The target is the CRISPR-associated protein Cas2 from Chromobacterium, and the binder is an 88-residue minibinder.

Target sequence: MNKLLITYDLVAPDTNSEEVNFVIKSLGSWAHIQESVWFVRSQLNYIEARDSIKLVMHPRDRIFVAEITNAAWSTLSDEVTEFMLNQWGAP
Starting binder sequence: SAQLTEEEIERLVEKLGSSKGPRAELAARIVEHALELMQQQGQSQQQQQELAEAIEALLGIFSPDSPPDKKEFRKALKRLLKVMIKLQ

The predicted pose of the binder on its target:
Amino acid sequence: MNKLLITYDLVAPDTNSEEVNFVIKSLGSWAHIQESVWFVRSQLNYIEARDSIKLVMHPRDRIFVAEITNAAWSTLSDEVTEFMLNQWGAP
Amino acid sequence: SAQLTEEEIERLVEKLGSSKGPRAELAARIVEHALELMQQQGQSQQQQQELAEAIEALLGIFSPDSPPDKKEFRKALKRLLKVMIKLQ
């Protein structure tokens, strides 16, 4: 499974971030890292994930999706930290 | 009655998930989450009906012969998402 970092910037007034977040969460197991930053463990690769999320975005909205091999963080909750630590050893 | 049962919806979701295409796969994932919401506590009969209708509308735009266009898919998907957000 792929380790995806997903970030977005919703510039169009009609785009609902809750709808975008629902689509992101549907892509696999997830952690909410920052307001517009998500980690998702997904069967989709970065192209497929971007294309799925774009279906609920306006063409002017911005999205960035990367497959990552490792990460470091500070000041995340214990729950999110535990989830993230488990992802680097998972198949 | 015209409404699909949960079993009929589950069967359609399985077929949709094995279909080709990112829209079908996404629809299947979202409907699975919607079914979980429909089974959870505190929902009125009206809320369950509203959710079921939005699920049926989304599943109904898929056919074996012609996939939905992007506009049609976005409209139906956003209708379902709006209902789901209200129920969270």

The structures described here, and the effect attributed to each sequence change, came from computer structure prediction; nothing was measured in a laboratory.

Round 1 tested the edit K70E on the starting design. Variant K70E -> predicted affinity parity. Position 70 sits on the binder's helix 4, where K70 had rested against target L55, a helix residue. E70 kept only a faint touch there. Because L55 is uncharged, reversing the charge opposite it probably mattered little. K70 stayed in the incumbent.

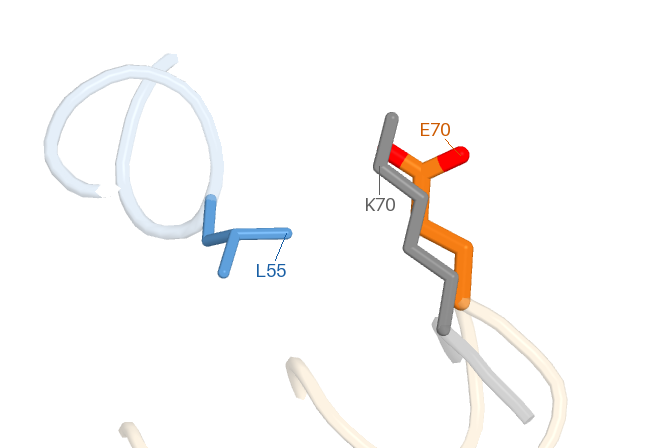
K70E beside target L55, with the old side chain in gray, the new one in orange and the target residue in blue. In every panel, a dashed line is a polar contact in that particular model; the description keeps to bonds found in a majority of the models.

Round 2 tested E25D+L26Y+I85P. Following E25D+L26Y+I85P, the complex with the target was predicted to be far less stable. In the incumbent, E25 on helix 2 had no lasting target contact, and its neighbor L26 made light contact with target V23, S26, S52 and L55. I85, on helix 4, lay against target E18, E19 and F22. The variant had no dependable predicted placement on the target, so its contacts could not be compared. Proline tends to disrupt helices, which may have contributed, but the three edits were not separated. All were dropped.

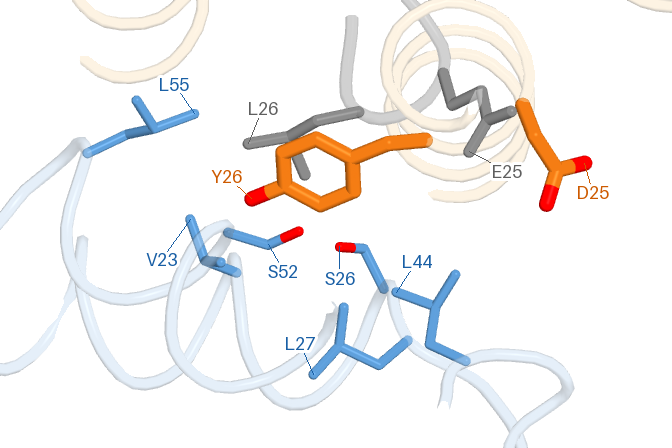
L26Y and E25D near target V23, S26, L27, L44, S52 and L55.

Round 3 tested F73L+Q88H. Here's the takeaway for F73L+Q88H: predicted binding held steady. F73, on helix 4, had packed against target L55, and L73 did the same. At the binder's C-terminal end, Q88 had leaned on target F22, while H88 made no lasting contact. One nonpolar side chain replacing another at 73 presumably preserved the fit to L55, and the tail contact seems to have been dispensable in this pairing. The incumbent kept F73 and Q88.

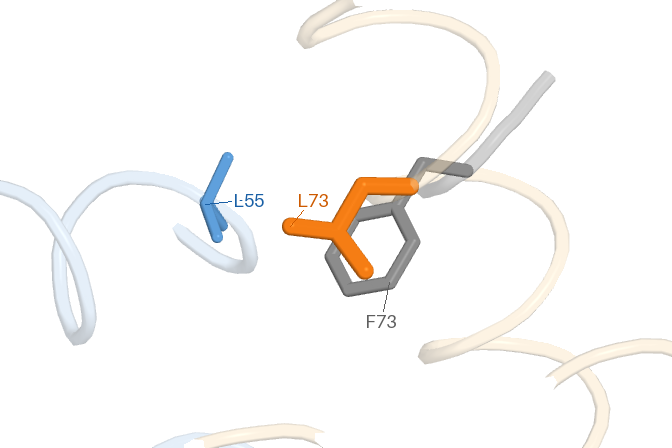
F73L beside target L55.

Round 4 tested E25L. Relative to the incumbent, E25L made the binder a better predicted binder of the target. E25 had offered helix 2 nothing lasting at the interface; L25 lightly touched target Q43 and L44, both in a loop. Elsewhere, binder P22 now met target E48, I30 met S26 and L77 met L55, while H33 let go of S26. A likely reason is that a nonpolar side chain suits L44 better than a charged one does. L25 was carried forward into a new incumbent.

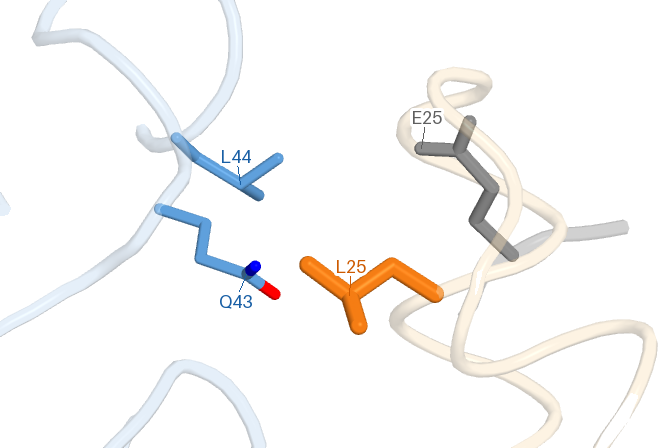
E25L beside target Q43 and L44.

Round 5 tested K70E+L81V+K82R. For the K70E+L81V+K82R variant, the interface with the target was predicted to bind no differently. All three positions lie on helix 4. E70 still packed on target L55, and V81 still covered target E19 and F22, as L81 had. K82 had only brushed target E19, whereas R82 formed a salt bridge with it. Against that, K78 lost its own salt bridge to E19, R29 left S26 and Q88 left F22, while I30 gained F22 and R74 gained an H-bond to the backbone of target K54. Trading one salt bridge for another may explain the even result. None of the edits was kept.

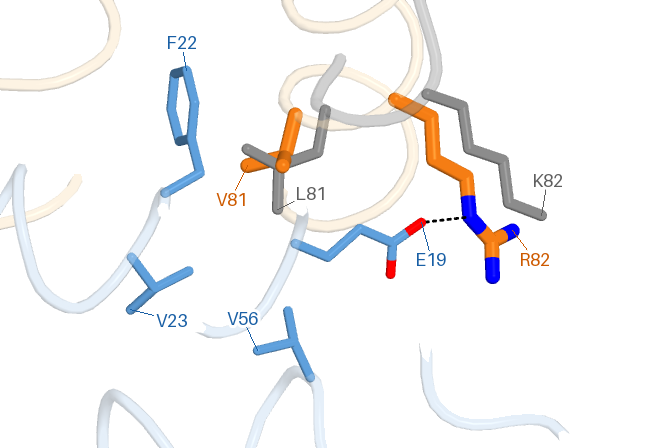
L81V and K82R near target E19, F22, V23 and V56.

Round 6 returned to K70E, now with L25 in the background. Variant K70E -> predicted affinity parity. E70 packed on target L55 just as K70 had, although nearby R74 no longer did. As before, the charge at position 70 probably counted for little against an uncharged leucine. K70 remained.

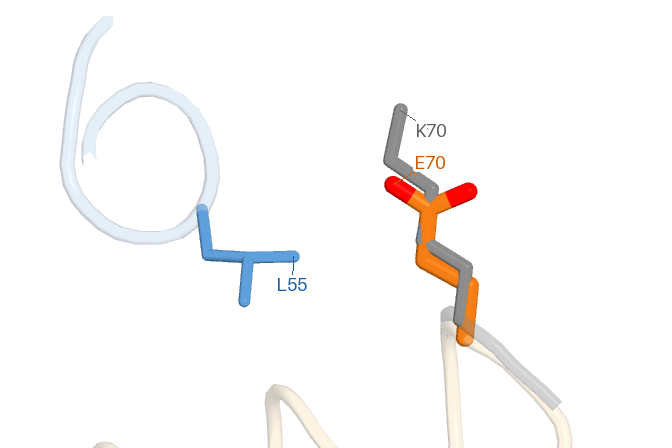
K70E beside target L55, in the design carrying L25.

Round 7 tested P22F. Following P22F, the complex with the target was predicted to be less stable. P22, at the start of helix 2, had rested against target L44 and E48. F22 held on to E48 but gave up L44, reaching D51 and S52 instead. The large aromatic ring had thus exchanged a nonpolar neighbor for polar ones, a plausible reason for the loss. P22 was retained.

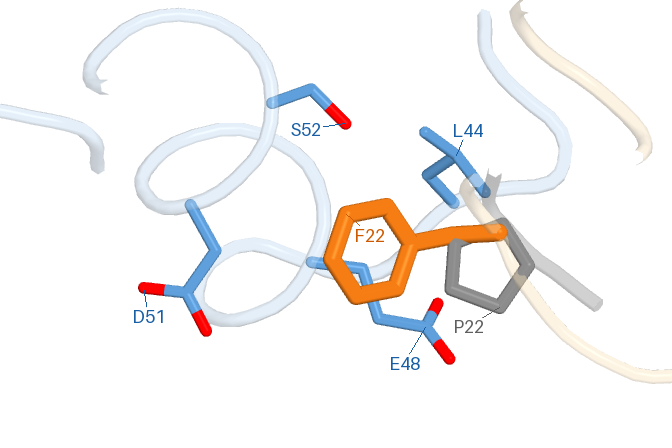
P22F near target L44, E48, D51 and S52.

Round 8 tested G17N+M84L+I85L. Here's the takeaway for G17N+M84L+I85L: predicted binding held steady. Position 17, on helix 1, had no lasting target contact before or after. On helix 4, L84 packed on target F22 as M84 had, while L85 stayed on target E18 and E19 but lost F22. Binder I30 picked up F22 as Q88 released it. The new side chains at 84 and 85 were still nonpolar and similar in size, which probably kept the surface much the same. The incumbent did not change.

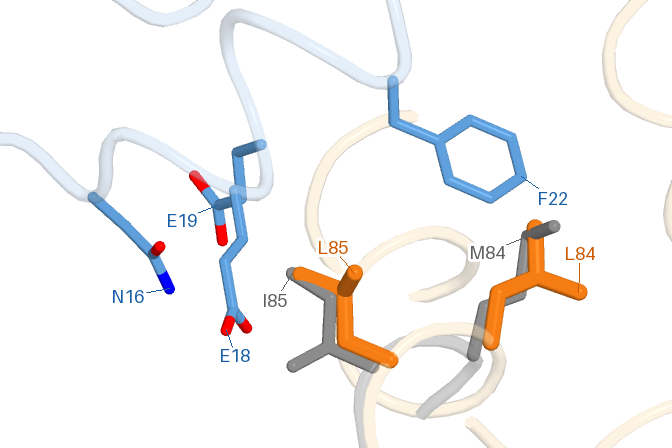
I85L and M84L near target N16, E18, E19 and F22.

Round 9 tested L81F. Relative to the incumbent, L81F made the binder a poorer predicted binder of the target. L81, on helix 4, had covered target E19 and F22. F81 kept both and added V23 and V56, yet L77 lost its contact with target L55 and I85 lost E19. The bulkier ring may have gained its own contacts at its neighbors' expense. L81 stayed.

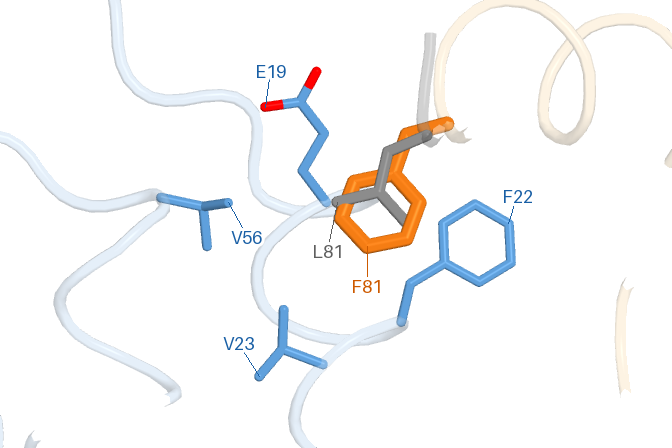
L81F near target E19, F22, V23 and V56.

Round 10 tested P22F+I30V. For the P22F+I30V variant, the interface with the target was predicted to bind worse. F22 again left target L44 and sat against E48, D51 and S52. Further along helix 2, I30 had packed on target S26, which the smaller V30 only grazed. L26 gained a contact with target S52. P22F alone had already given a poorer prediction, so the ring among polar residues may account for much of this one; the share due to I30V is unknown. Neither edit was kept.

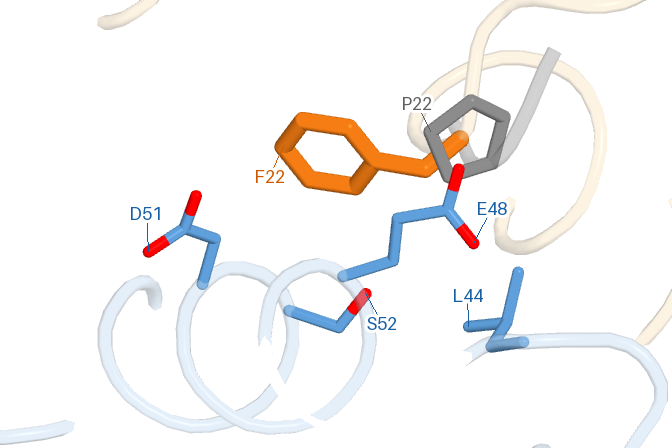
P22F near target L44, E48, D51 and S52, in the variant that also carried I30V.

Round 11 tested L25F+K86R. Variant L25F+K86R -> predicted affinity gain. L25 had lightly touched target Q43 and L44; F25 packed firmly on both and added target L27. Position 86, on helix 4, had no lasting target contact with either side chain. Binder R29 also gained an H-bond to the backbone of target S26. The larger nonpolar surface at 25 is the likelier source of the gain, though the two edits were never tested apart. Both F25 and R86 were carried forward.

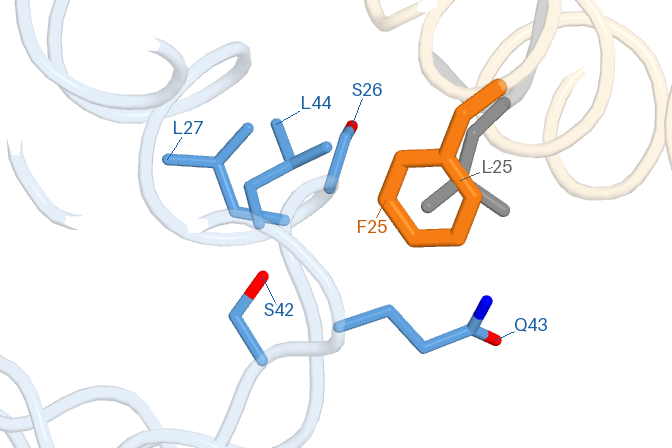
L25F near target S26, L27, S42, Q43 and L44.

Round 12 tried P22F again, now beside F25. Following P22F, the complex with the target was predicted to be less stable. This time F22 kept both of P22's partners, target L44 and E48, and added D51 and S52, while L26 gained S52. More contact did not mean a better prediction. A large nonpolar ring among mostly polar target residues remains a reasonable explanation, and P22 held its place.

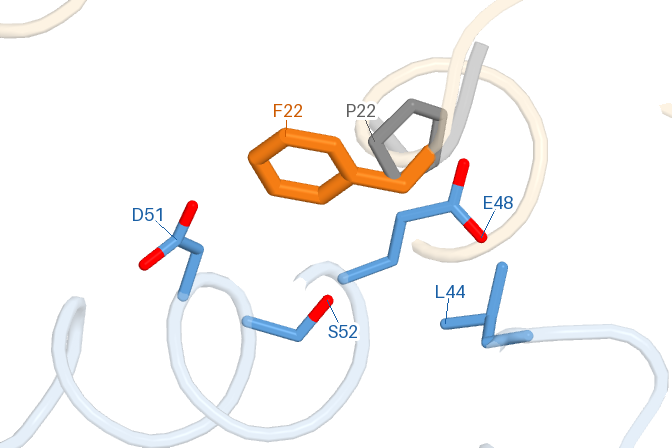
P22F near target L44, E48, D51 and S52, in the design carrying F25.

Round 13 tested K82R. Here's the takeaway for K82R: predicted binding held steady. K82 had only skimmed target E19, and R82 formed a salt bridge with it, but I30 lost its packing on target S26. The new charge pairing may simply have been offset by that loss. K82 remained.

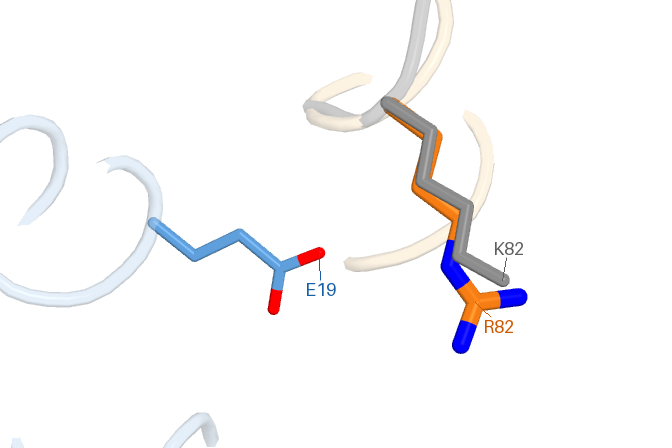
K82R beside target E19.

Round 14 tested I30E+L77S+I85E. Relative to the incumbent, I30E+L77S+I85E made the binder a far poorer predicted binder of the target. Those three side chains had packed on target S26 (I30), L55 (L77), and E18, E19 and F22 (I85). The variant had no trustworthy predicted placement, so no new contacts could be read. Three nonpolar side chains had been replaced by polar or charged ones, and E85 would have faced target glutamates of like charge; either could have contributed. None was kept.

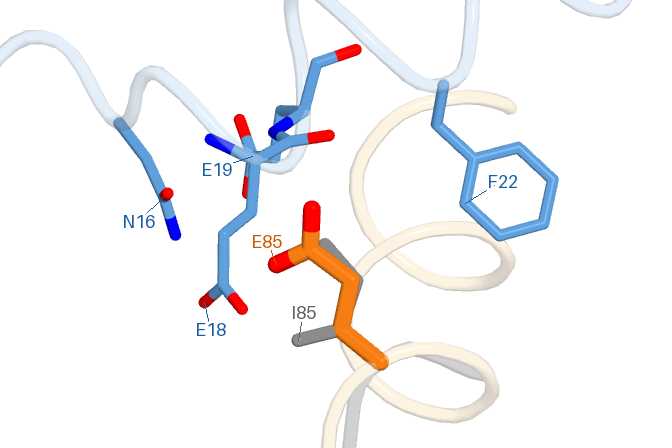
I85E near target N16, E18, E19 and F22, with the variant laid onto the earlier design's pose.

Round 15 tested L26H. For the L26H variant, the interface with the target was predicted to bind far worse. L26, on helix 2, had packed on target V23. H26 still did, and added an H-bond to target S26, but P22 lost target L44 and R29 lost its H-bond to the backbone of S26. A polar ring is probably a poor match for this largely nonpolar spot, and one new H-bond did not compensate. L26 was retained.

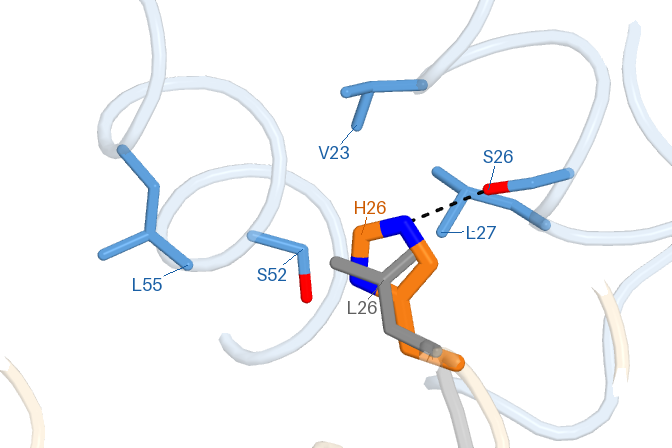
L26H near target V23, S26, L27, S52 and L55.

Round 16 tested I30Q+H33Y+K82T. Variant I30Q+H33Y+K82T -> predicted affinity loss, and a large one. Q30 exchanged I30's packing on target S26 for an H-bond to it. H33 had packed on target F22; Y33 kept that, added S26 and formed an H-bond to the backbone of target K25. T82 grazed target E19 much as K82 had. These contacts do not explain so large a drop, and the edits were not separated. The incumbent stood.

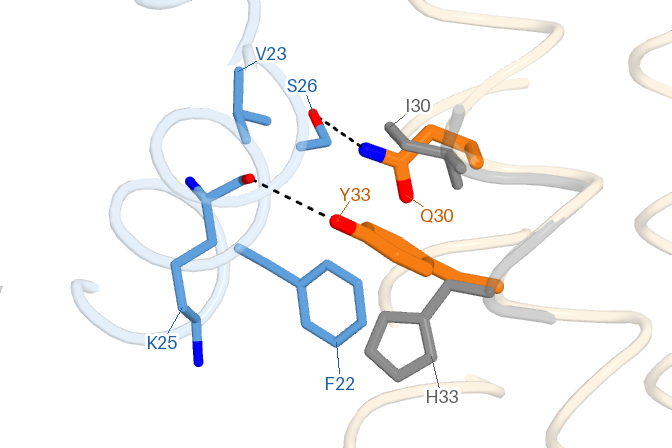
H33Y and I30Q near target F22, V23, K25 and S26.

Round 17 tested H33S+K70E+M84I. Following H33S+K70E+M84I, the complex with the target was predicted to be more stable. S33 and I84 both still packed on target F22, and E70 still packed on target L55. I30 gained F22, while L81 let go of E19. The smaller serine may have made room for I30 at F22, but that is only a guess. K70E had made no difference alone in earlier backgrounds, and the other two edits were not isolated. All three were carried forward.

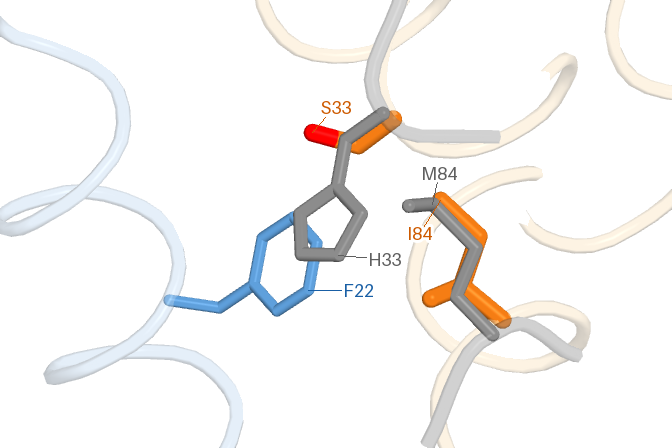
H33S and M84I beside target F22.

Round 18 tested R29L. Here's the takeaway for R29L: predicted binding deteriorated. R29, on helix 2, had packed on target S26 and made an H-bond to its backbone. L29 packed on target L27 instead. P22 lost target L44 and E48, and F25 lost L27, although I30 gained V23, S33 gained an H-bond to S26 and L81 regained E19. Leucine's side chain cannot form H-bonds, so losing that link is a probable part of the cost. R29 stayed.

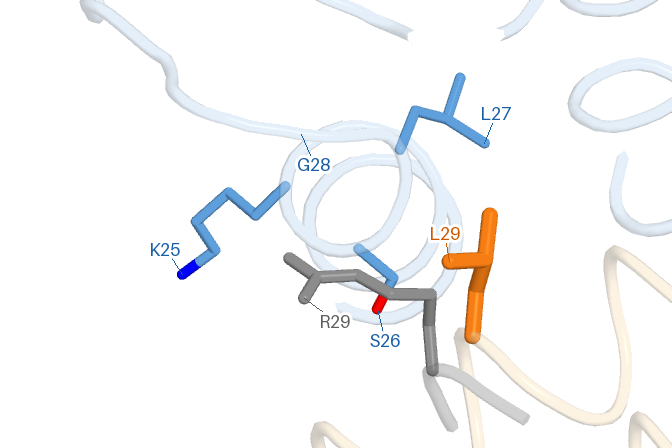
R29L near target K25, S26, L27 and G28.

The best design overall was therefore the incumbent from round 17, carrying E25F, H33S, K70E, M84I and K86R relative to the start. It was predicted to bind far better than the starting design.

Final binder sequence: SAQLTEEEIERLVEKLGSSKGPRAFLAARIVESALELMQQQGQSQQQQQELAEAIEALLGIFSPDSPPDEKEFRKALKRLLKVIIRLQ

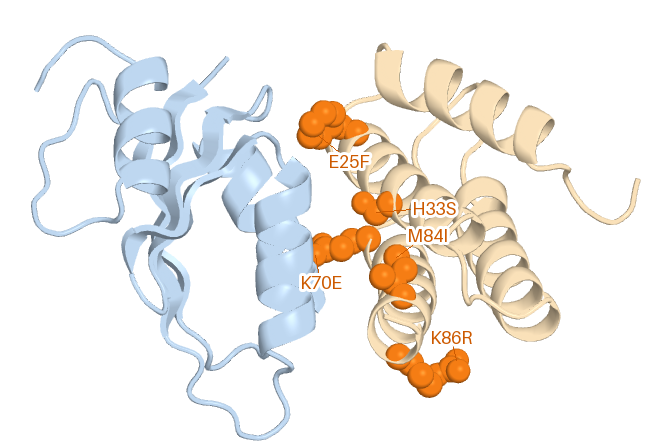
The whole final complex, with the target in pale blue, the binder in pale orange and the side chains that differ from the start shown as orange spheres.

Taken together, the predictions favor a binder that lays two helices across this face of Cas2. On helix 2, position 25 wants a nonpolar side chain, preferably a large aromatic one, against target L27, Q43 and L44. Position 22 is different: proline was favored there, and phenylalanine did worse in every background, even when it made more contacts. Position 26 should stay leucine, facing target V23 and S52, and position 29 should stay arginine for its H-bond to the backbone of S26. Isoleucine at 30 is the safest choice, though its replacements were tried only alongside other edits. Small serine at 33 looks promising with the same reservation.

On helix 4, positions 73 and 77 supply nonpolar contact to target L55, and phenylalanine and leucine looked interchangeable at 73. Position 70 tolerates either charge. Position 81 suits leucine, with phenylalanine predicted to be worse. Position 84 accepts several nonpolar side chains against target F22. Position 85 is best kept nonpolar beside E18, E19 and F22: leucine was tolerated, while proline and glutamate appeared only in combinations that failed badly in prediction.

The main things to avoid are polar replacements in the nonpolar core of the interface, extra bulk at 22 or 81, and counting contacts as if each one helped. Arginine at 82 gained a salt bridge to target E19 without improving the predicted binding.